Researcher: The target is an AhpD family alkylhydroperoxidase from Chelatococcus, and the starting design is a 65-residue minibinder.

Target: MRTIKAYDIIPDIFTAARRLNGDIEALGLDMRLVELVKTRASQMNGCAYCVHMHAGSAVKKYGEKPERLYLLPAWRESTAFDARERAALACAEAMTRMDDHAAIVEAATGLDAHFSEKEVVALTALLAMINFWNRIAVGFGTQHPPV

Starting design: SEIDLDEVEWEVDDMDPEEAVEFLKPAMEQLAKDMDDSDDGEVAKKKKKLKYLLVVYEEYAKRAQ

Predicted structure:
Amino acid sequence: MRTIKAYDIIPDIFTAARRLNGDIEALGLDMRLVELVKTRASQMNGCAYCVHMHAGSAVKKYGEKPERLYLLPAWRESTAFDARERAALACAEAMTRMDDHAAIVEAATGLDAHFSEKEVVALTALLAMINFWNRIAVGFGTQHPPV
Amino acid sequence: SEIDLDEVEWEVDDMDPEEAVEFLKPAMEQLAKDMDDSDDGEVAKKKKKLKYLLVVYEEYAKRAQ
Repeated sequence: MRTIKAYDIIPDIFTAARRLNGDIEALGLDMRLVELVKTRASQMNGCAYCVHMHAGSAVKKYGEKPERLYLLPAWRESTAFDARERAALACAEAMTRMDDHAAIVEAATGLDAHFSEKEVVALTALLAMINFWNRIAVGFGTQHPPV
Repeated sequence: SEIDLDEVEWEVDDMDPEEAVEFLKPAMEQLAKDMDDSDDGEVAKKKKKLKYLLVVYEEYAKRAQ
């Protein structure tokens, strides 16, 4: 598998991206929810590095239960996720696929019952950023550490 | 190049914030020392790398508090 050292090649771009990522996280979404949606988007994009990192962070730093993460790919069929989490996960999936604009609008509208306007914008920006990082890691062959 | 930012990025992403700070600090110090023995073109590249590492360090230092 070919590996490209993108951070060495264009460090100024990744400096800016990292600052933007930090600014988005500073908007105040609960980090357990943040890691949950990042893990789901990463699963959908097949980013093993990002799944390992965000699922690990969720458990290690934010009190997430491993069993909920085992259930995450099947969250629609599970009672382990509350209405606020389910609204965010629906958006994570729709905005990661980006292939059905009506589904995106429906999922985004579903946020209104559970999130403030600021939180809706923050969640949308966060989902765009995790998709950015997924593409970098997968596209350039980044591997998770041994397990 | 001496410091591989791709390797640093992936290593610290798996660390606790306190571990990441302790990992990054000497890497940045060594990079700064290496500038003293570098030509102008290498200094410019190392400054960009140091700028990136500083952003990463500040994030983890904040999380470690």

How does it sit?

Modeller: All structures and outcomes here are computed, and no affinity is measured. The binder uses its first and third helices. The first runs past the target's Lys5 to Asp8 and reaches its Tyr49 and Met53. The third lays binder Tyr52 against the target's Tyr7, Phe14, Thr15 and Arg18, with salt bridges on either side. Each round is compared with the running best, initially this design.

Researcher: Round one changes leucine 5 to tryptophan, tyrosine 52 to leucine and arginine 63 to serine. What do those residues touch, and what happens?

Modeller: Leu5 rests on target Tyr7 and makes a backbone hydrogen bond to target Asp8. Tyr52 covers the patch just described, and Arg63 pairs with target Glu25, close to target Lys61. Predicted affinity is lower, and no reliable pose emerges. Losing an aromatic ring or a salt bridge could explain it, as could crowding by tryptophan.

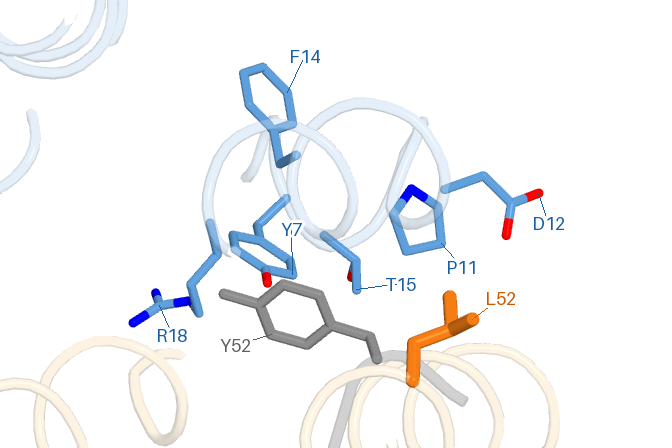
Tyrosine 52 to leucine near target Tyr7, Phe14, Thr15 and Arg18, with the old side chain gray, the new one orange and target residues blue. Here and below, any dashes link polar atoms that lie close in one sampled model; the text goes by what most predictions agree on, which may be fewer bonds.

Researcher: Next come methionine 15 to threonine, tyrosine 52 to leucine and glutamate 59 to arginine. Met15 grazes target Lys61, Tyr52 covers its patch, and Glu59 pairs with target Arg18.

Modeller: This also lowers predicted affinity and leaves the pose uncertain. Arginine 59 might repel the target's Arg18, but the tyrosine is lost too, so the blame can't be assigned.

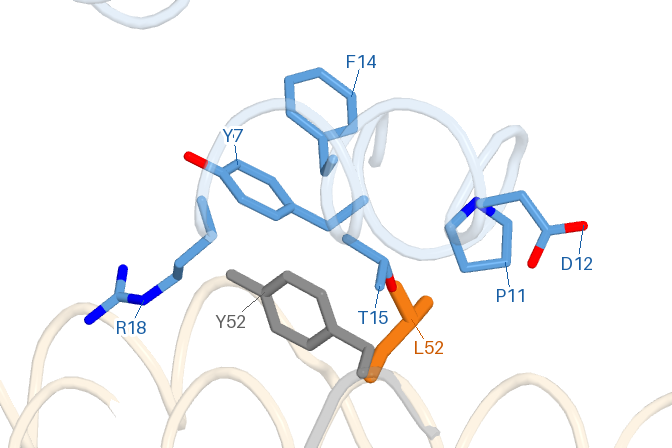
Tyrosine 52 to leucine, laid onto the earlier pose by target Tyr7, Phe14, Thr15 and Arg18.

Researcher: What about proline 17 to phenylalanine? That proline, in the second helix, only brushes target Lys61.

Modeller: Predicted affinity falls, with no dependable placement. So faint a contact doesn't explain that. Proline often suits the start of a helix, so the binder's own shape may be affected.

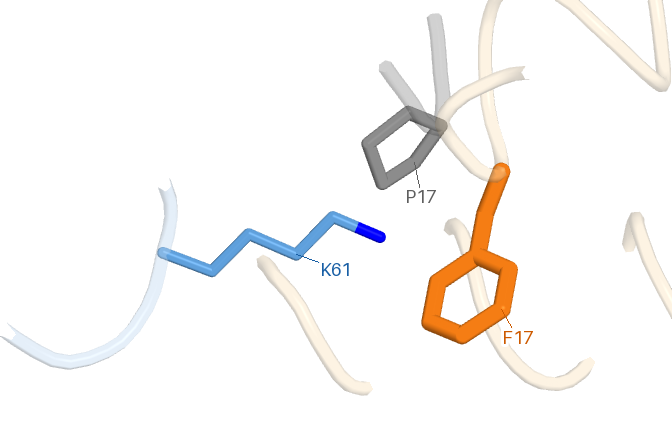
Proline 17 to phenylalanine, laid onto the earlier pose near target Lys61.

Researcher: Round four changes lysine 48 to glutamate, lysine 49 to arginine and tyrosine 60 to serine.

Modeller: Lys48 lies against the target's Pro11 and Asp12, forming a salt bridge with the latter. Lys49 pairs with target Asp8, and Tyr60 skims target Arg18. The variant has lower predicted affinity and no settled pose. Glutamate facing an acidic stretch is a plausible cause, though it isn't tested alone.

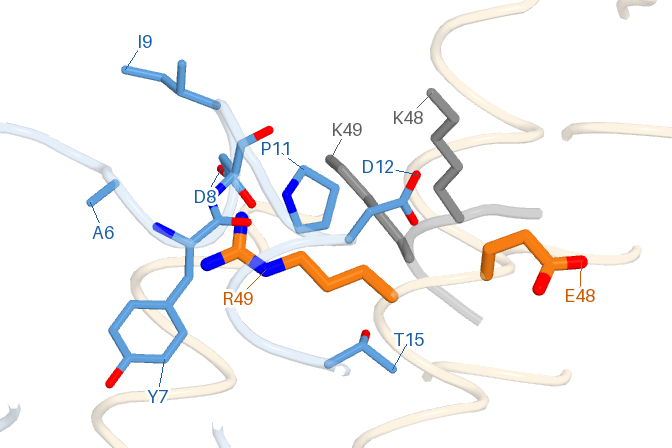
Lysine 48 to glutamate and lysine 49 to arginine, laid onto the earlier pose by target Asp8, Pro11 and Asp12.

Researcher: And tryptophan 10 to glutamate, aspartate 16 to isoleucine and lysine 51 to arginine? Trp10 leans on target Tyr49, Asp16 has no lasting contact, and Lys51 touches target Thr15 near target Arg19.

Modeller: Predicted affinity is about the same, so none is kept. Glu10 meets target Thr142, Arg51 pairs with target Asp12, and Ile16 stays clear. The large ring at 10 seems dispensable, unless the new salt bridge offsets its loss.

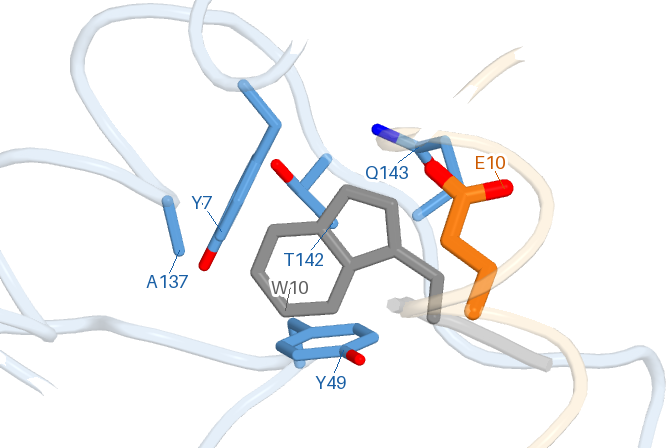
Tryptophan 10 to glutamate among target Tyr7, Tyr49 and Thr142.

Researcher: Round six has aspartate 4 to phenylalanine, glutamate 7 to tryptophan and lysine 48 to arginine.

Modeller: Asp4 pairs with target Lys5 but lies near target Asp8, Glu7 has no regular partner, and Lys48 meets the target's Pro11 and Asp12. The result is lower predicted affinity, without a trustworthy pose. Two bulky rings may suit this charged edge poorly, though the arginine could also contribute.

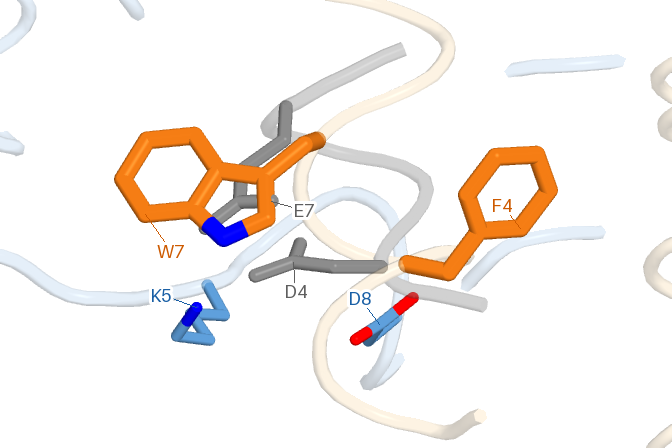
Glutamate 7 to tryptophan and aspartate 4 to phenylalanine, laid onto the earlier pose near target Lys5 and Asp8.

Researcher: How do aspartate 13 to arginine, valine 55 to aspartate and arginine 63 to methionine fare?

Modeller: Asp13 hydrogen-bonds to target Tyr49 and touches target Met53. Val55 sits against the target's Arg18 and Arg19, and Arg63 pairs with its Glu25. Predicted affinity drops, and the binder finds no clear position. A hydrogen-bond acceptor, a nonpolar contact and a salt bridge are all replaced, and any of them could matter.

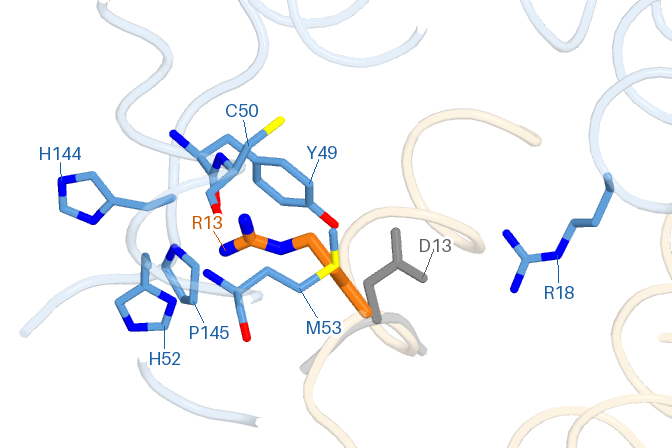
Aspartate 13 to arginine, laid onto the earlier pose by target Tyr49, His52 and Met53.

Researcher: Round eight is aspartate 6 to glutamine. Asp6 touches the target's Lys5 and Tyr7, hydrogen-bonds to the backbone of its Ala6 and Tyr7, and sits near its Asp8.

Modeller: Predicted affinity hardly moves, and the change isn't kept. The pose shifts, leaving Gln6 just grazing the target's Tyr7, Tyr49 and Thr142. Binder Asp4 and Leu5 lose some contacts, while Trp10 gains target His144. The first helix apparently has an alternative way to sit.

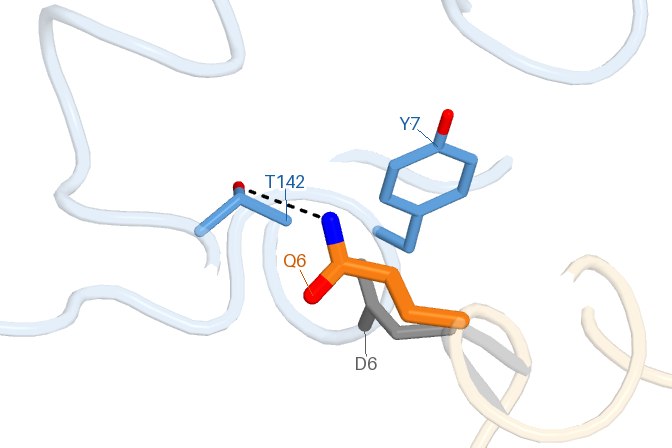
Aspartate 6 to glutamine near target Tyr7 and Thr142, with the old binder laid onto the new pose.

Researcher: What does tyrosine 52 to isoleucine do alone, given the tyrosine's contacts with the target's Tyr7, Phe14, Thr15 and Arg18?

Modeller: It lowers predicted affinity, and no convincing pose remains. Both leucine variants went the same way. A shorter, aliphatic side chain probably can't span this patch or offer a flat face to its rings and arginine.

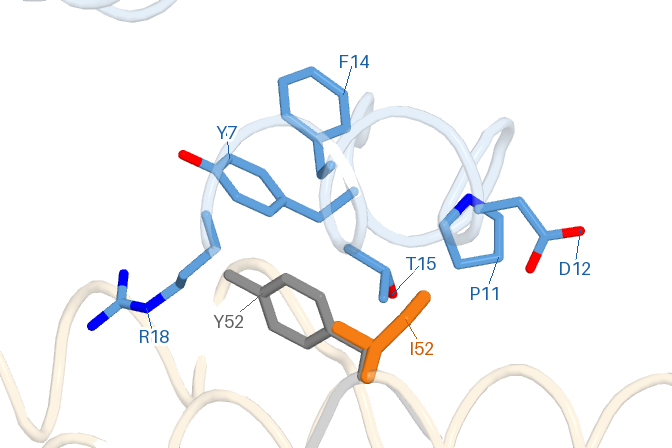
Tyrosine 52 to isoleucine, laid onto the earlier pose by target Tyr7, Phe14, Thr15 and Arg18.

Researcher: Round ten combines aspartate 6 to glutamine, tryptophan 10 to lysine and valine 56 to aspartate. Asp6 holds the target's backbone, Trp10 touches its Tyr49, and Val56 its Arg18.

Modeller: Here predicted affinity is lower, with the placement unresolved. The glutamine was tolerated alone, which points toward the other two. Aspartate may pack less well than valine against target Arg18, despite the favorable charge.

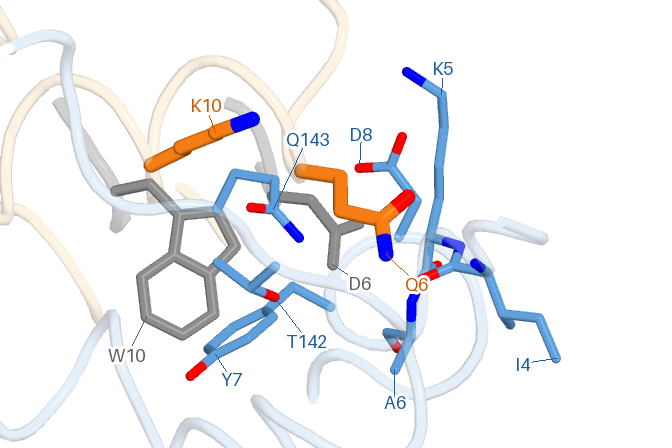
Aspartate 6 to glutamine and tryptophan 10 to lysine, laid onto the earlier pose near target Lys5, Tyr7 and Thr142.

Researcher: And serine 1 to glutamine, where the serine has no persistent target contact?

Modeller: There is no real difference in predicted affinity, so serine stays. The glutamine finds no partner either, as might be expected at a free end. Binder Leu5 loses its backbone hydrogen bond to target Asp8, at no evident cost.

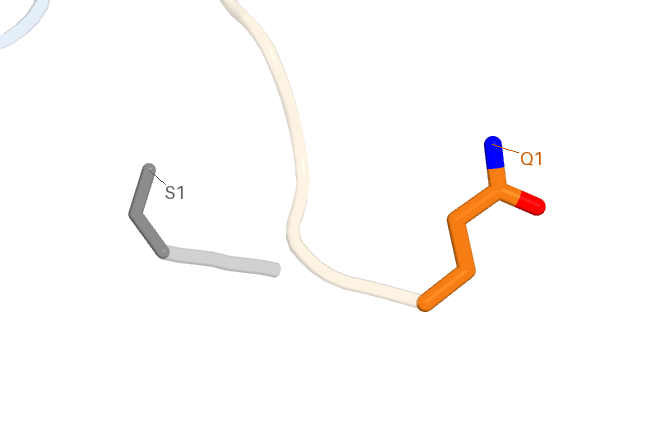
Serine 1 to glutamine, with the old binder laid onto the new pose and no target residue close enough to draw.

Researcher: Round twelve is arginine 63 to isoleucine, replacing the partner of target Glu25.

Modeller: Predicted affinity goes down, and the pose becomes unreliable. Isoleucine removes any repulsion from target Lys61, but the attraction to Glu25 seems to matter more.

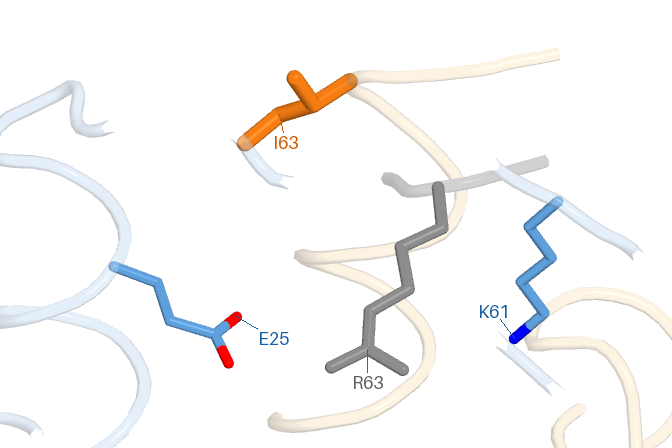
Arginine 63 to isoleucine, laid onto the earlier pose by target Glu25 and Lys61.

Researcher: What about arginine 63 to serine, a small polar residue in place of that same salt bridge?

Modeller: Again predicted affinity is lower and the pose doubtful. Polarity alone appears insufficient. Every uncharged replacement here has come with a loss, suggesting a need for reach and positive charge.

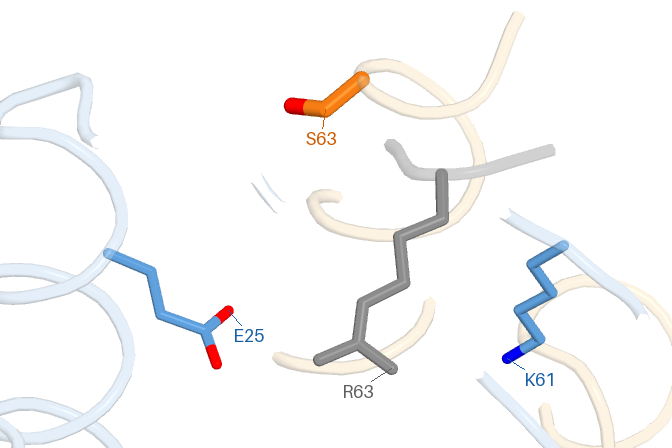
Arginine 63 to serine, laid onto the earlier pose by target Glu25 and Lys61.

Researcher: Round fourteen changes aspartate 6 to serine, aspartate 14 to asparagine and glutamate 59 to serine.

Modeller: Asp6 bonds to the target's backbone, Asp14 brushes its His52 and Pro145, and Glu59 pairs with its Arg18. Predicted affinity stays roughly level, and nothing is carried forward. In a shifted pose, Ser6 makes a backbone hydrogen bond with target Tyr49, Asn14 touches target Lys60, and Ser59 skims the target's Arg18 and Gly22. Binder Trp10 gains a hydrogen bond to target His52, while Asp4 and Leu5 lose contacts. The gains and losses may cancel.

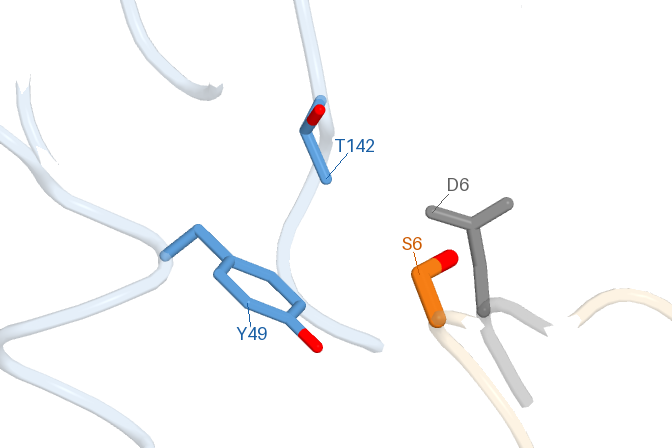
Aspartate 6 to serine near target Tyr49 and Thr142, with the old binder laid onto the new pose.

Researcher: How about lysine 51 to glutamine? The lysine rests on target Thr15, close to the like charge of target Arg19.

Modeller: That leaves predicted affinity essentially unchanged, and it isn't adopted. Gln51 only grazes the threonine, and binder Asp4 and Asp6 lose some contacts. With arginine also tolerated earlier, the charge at 51 seems unimportant.

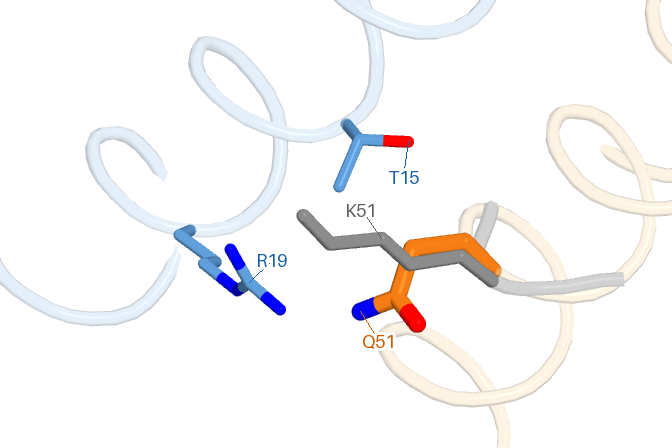
Lysine 51 to glutamine beside target Thr15 and Arg19.

Researcher: Round sixteen has glutamate 9 to glutamine, tryptophan 10 to lysine and valine 56 to asparagine.

Modeller: Glu9 lies on target Tyr7 and pairs with target Arg18. Trp10 touches target Tyr49, and Val56 that same arginine. Predicted affinity comes out lower, with no firm pose. As in round ten, lysine at 10 accompanies a polar residue at 56, so either may be responsible.

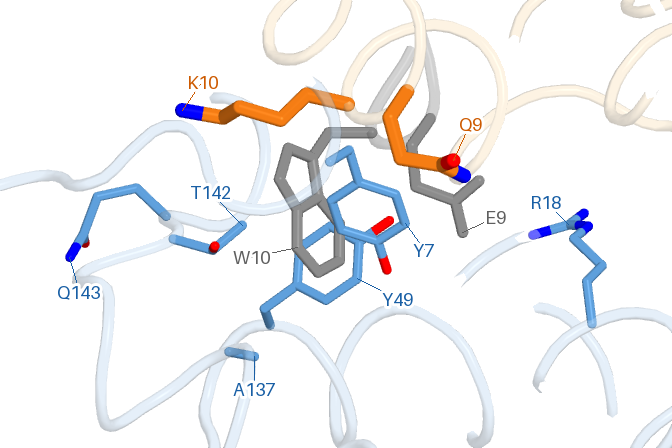
Tryptophan 10 to lysine and glutamate 9 to glutamine, laid onto the earlier pose by target Tyr7, Arg18 and Tyr49.

Researcher: Next are aspartate 4 to serine, tryptophan 10 to methionine and arginine 63 to lysine. Asp4 pairs with target Lys5 near target Asp8, Trp10 touches target Tyr49, and Arg63 pairs with target Glu25.

Modeller: Predicted affinity is much higher, and this becomes the running best. Ser4 hydrogen-bonds to target Asp8, replacing a meeting of like charges. Met10 contacts the target's Tyr49 and Thr142, perhaps because a flexible chain fits between them. Lys63 keeps the positive charge and remains near target Lys61, but shows no salt bridge. No single change can be given the credit.

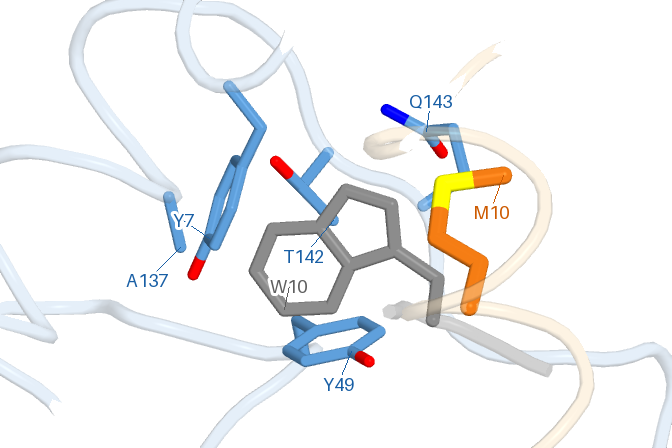
Tryptophan 10 to methionine among target Tyr7, Tyr49 and Thr142.

Researcher: On that design, what does glutamate 9 to glutamine do? The glutamate touches target Tyr7 and pairs with target Arg18.

Modeller: It gives higher predicted affinity and joins the running best. Gln9 stays on the tyrosine without the salt bridge, and binder Lys63 now pairs with target Glu25. A neutral amide may be cheaper to bury against the ring, while binder Glu59 still balances the arginine. The loss in round sixteen therefore probably came from the accompanying changes, though the background differs.

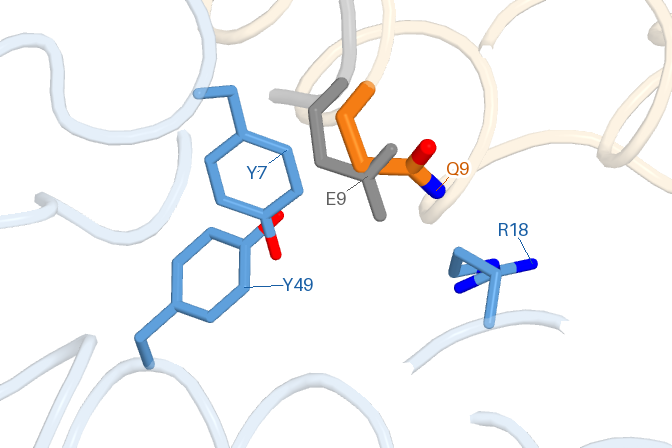
Glutamate 9 to glutamine near target Tyr7, Arg18 and Tyr49.

Researcher: And glutamate 18 to proline? That glutamate, in the second helix, has no steady partner on the target.

Modeller: Predicted affinity is much the same, so the running best stands. The proline also stays off the target, which probably explains the tolerance, although binder Leu5 picks up a contact with target Pro11.

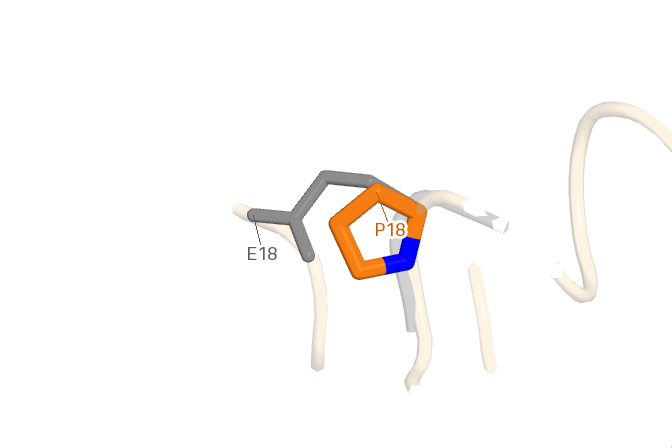
Glutamate 18 to proline, with no target residue close enough to draw.

Researcher: Which design is best overall?

Modeller: The one from round eighteen, carrying Ser4, Gln9, Met10 and Lys63. Its predicted affinity is far higher than the start's, and its interface is modelled with confidence.

Final design: SEISLDEVQMEVDDMDPEEAVEFLKPAMEQLAKDMDDSDDGEVAKKKKKLKYLLVVYEEYAKKAQ

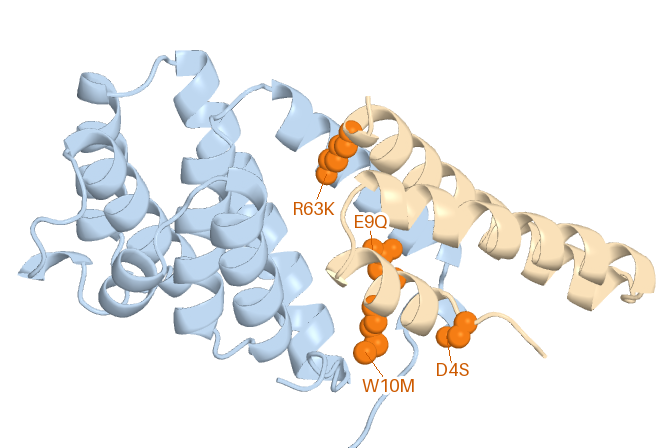
The whole final complex, with the target pale blue, the binder pale orange and side chains that differ from the start as orange spheres.

Researcher: So what does this target want from a binder?

Modeller: The predictions favor tyrosine at binder position 52, across the target's Tyr7, Phe14, Thr15 and Arg18, and a long positive side chain at 63, toward its Glu25. On the first helix they favor neutral glutamine at 9, against target Tyr7. As part of a combined change, they also favor a small hydrogen-bonding residue at 4, by target Asp8, and a flexible nonpolar one at 10, by the target's Tyr49 and Thr142.

The best design keeps Leu5 on target Tyr7, Asp13 on target Tyr49, lysines at 48 and 49 facing the target's Asp12 and Asp8, and valines at 55 and 56 on its Arg18. Those positions were only altered in groups, so their individual importance is less certain. Binder positions 1, 6, 18 and 51 tolerate the substitutions tried alone.

The predictions argue against aliphatic residues at 52, uncharged ones at 63 and phenylalanine at 17. More tentatively, they discourage bulky rings near the binder's N-terminus, charge reversal at 13, 48 or 59, lysine at 10, and polar replacements for the two valines.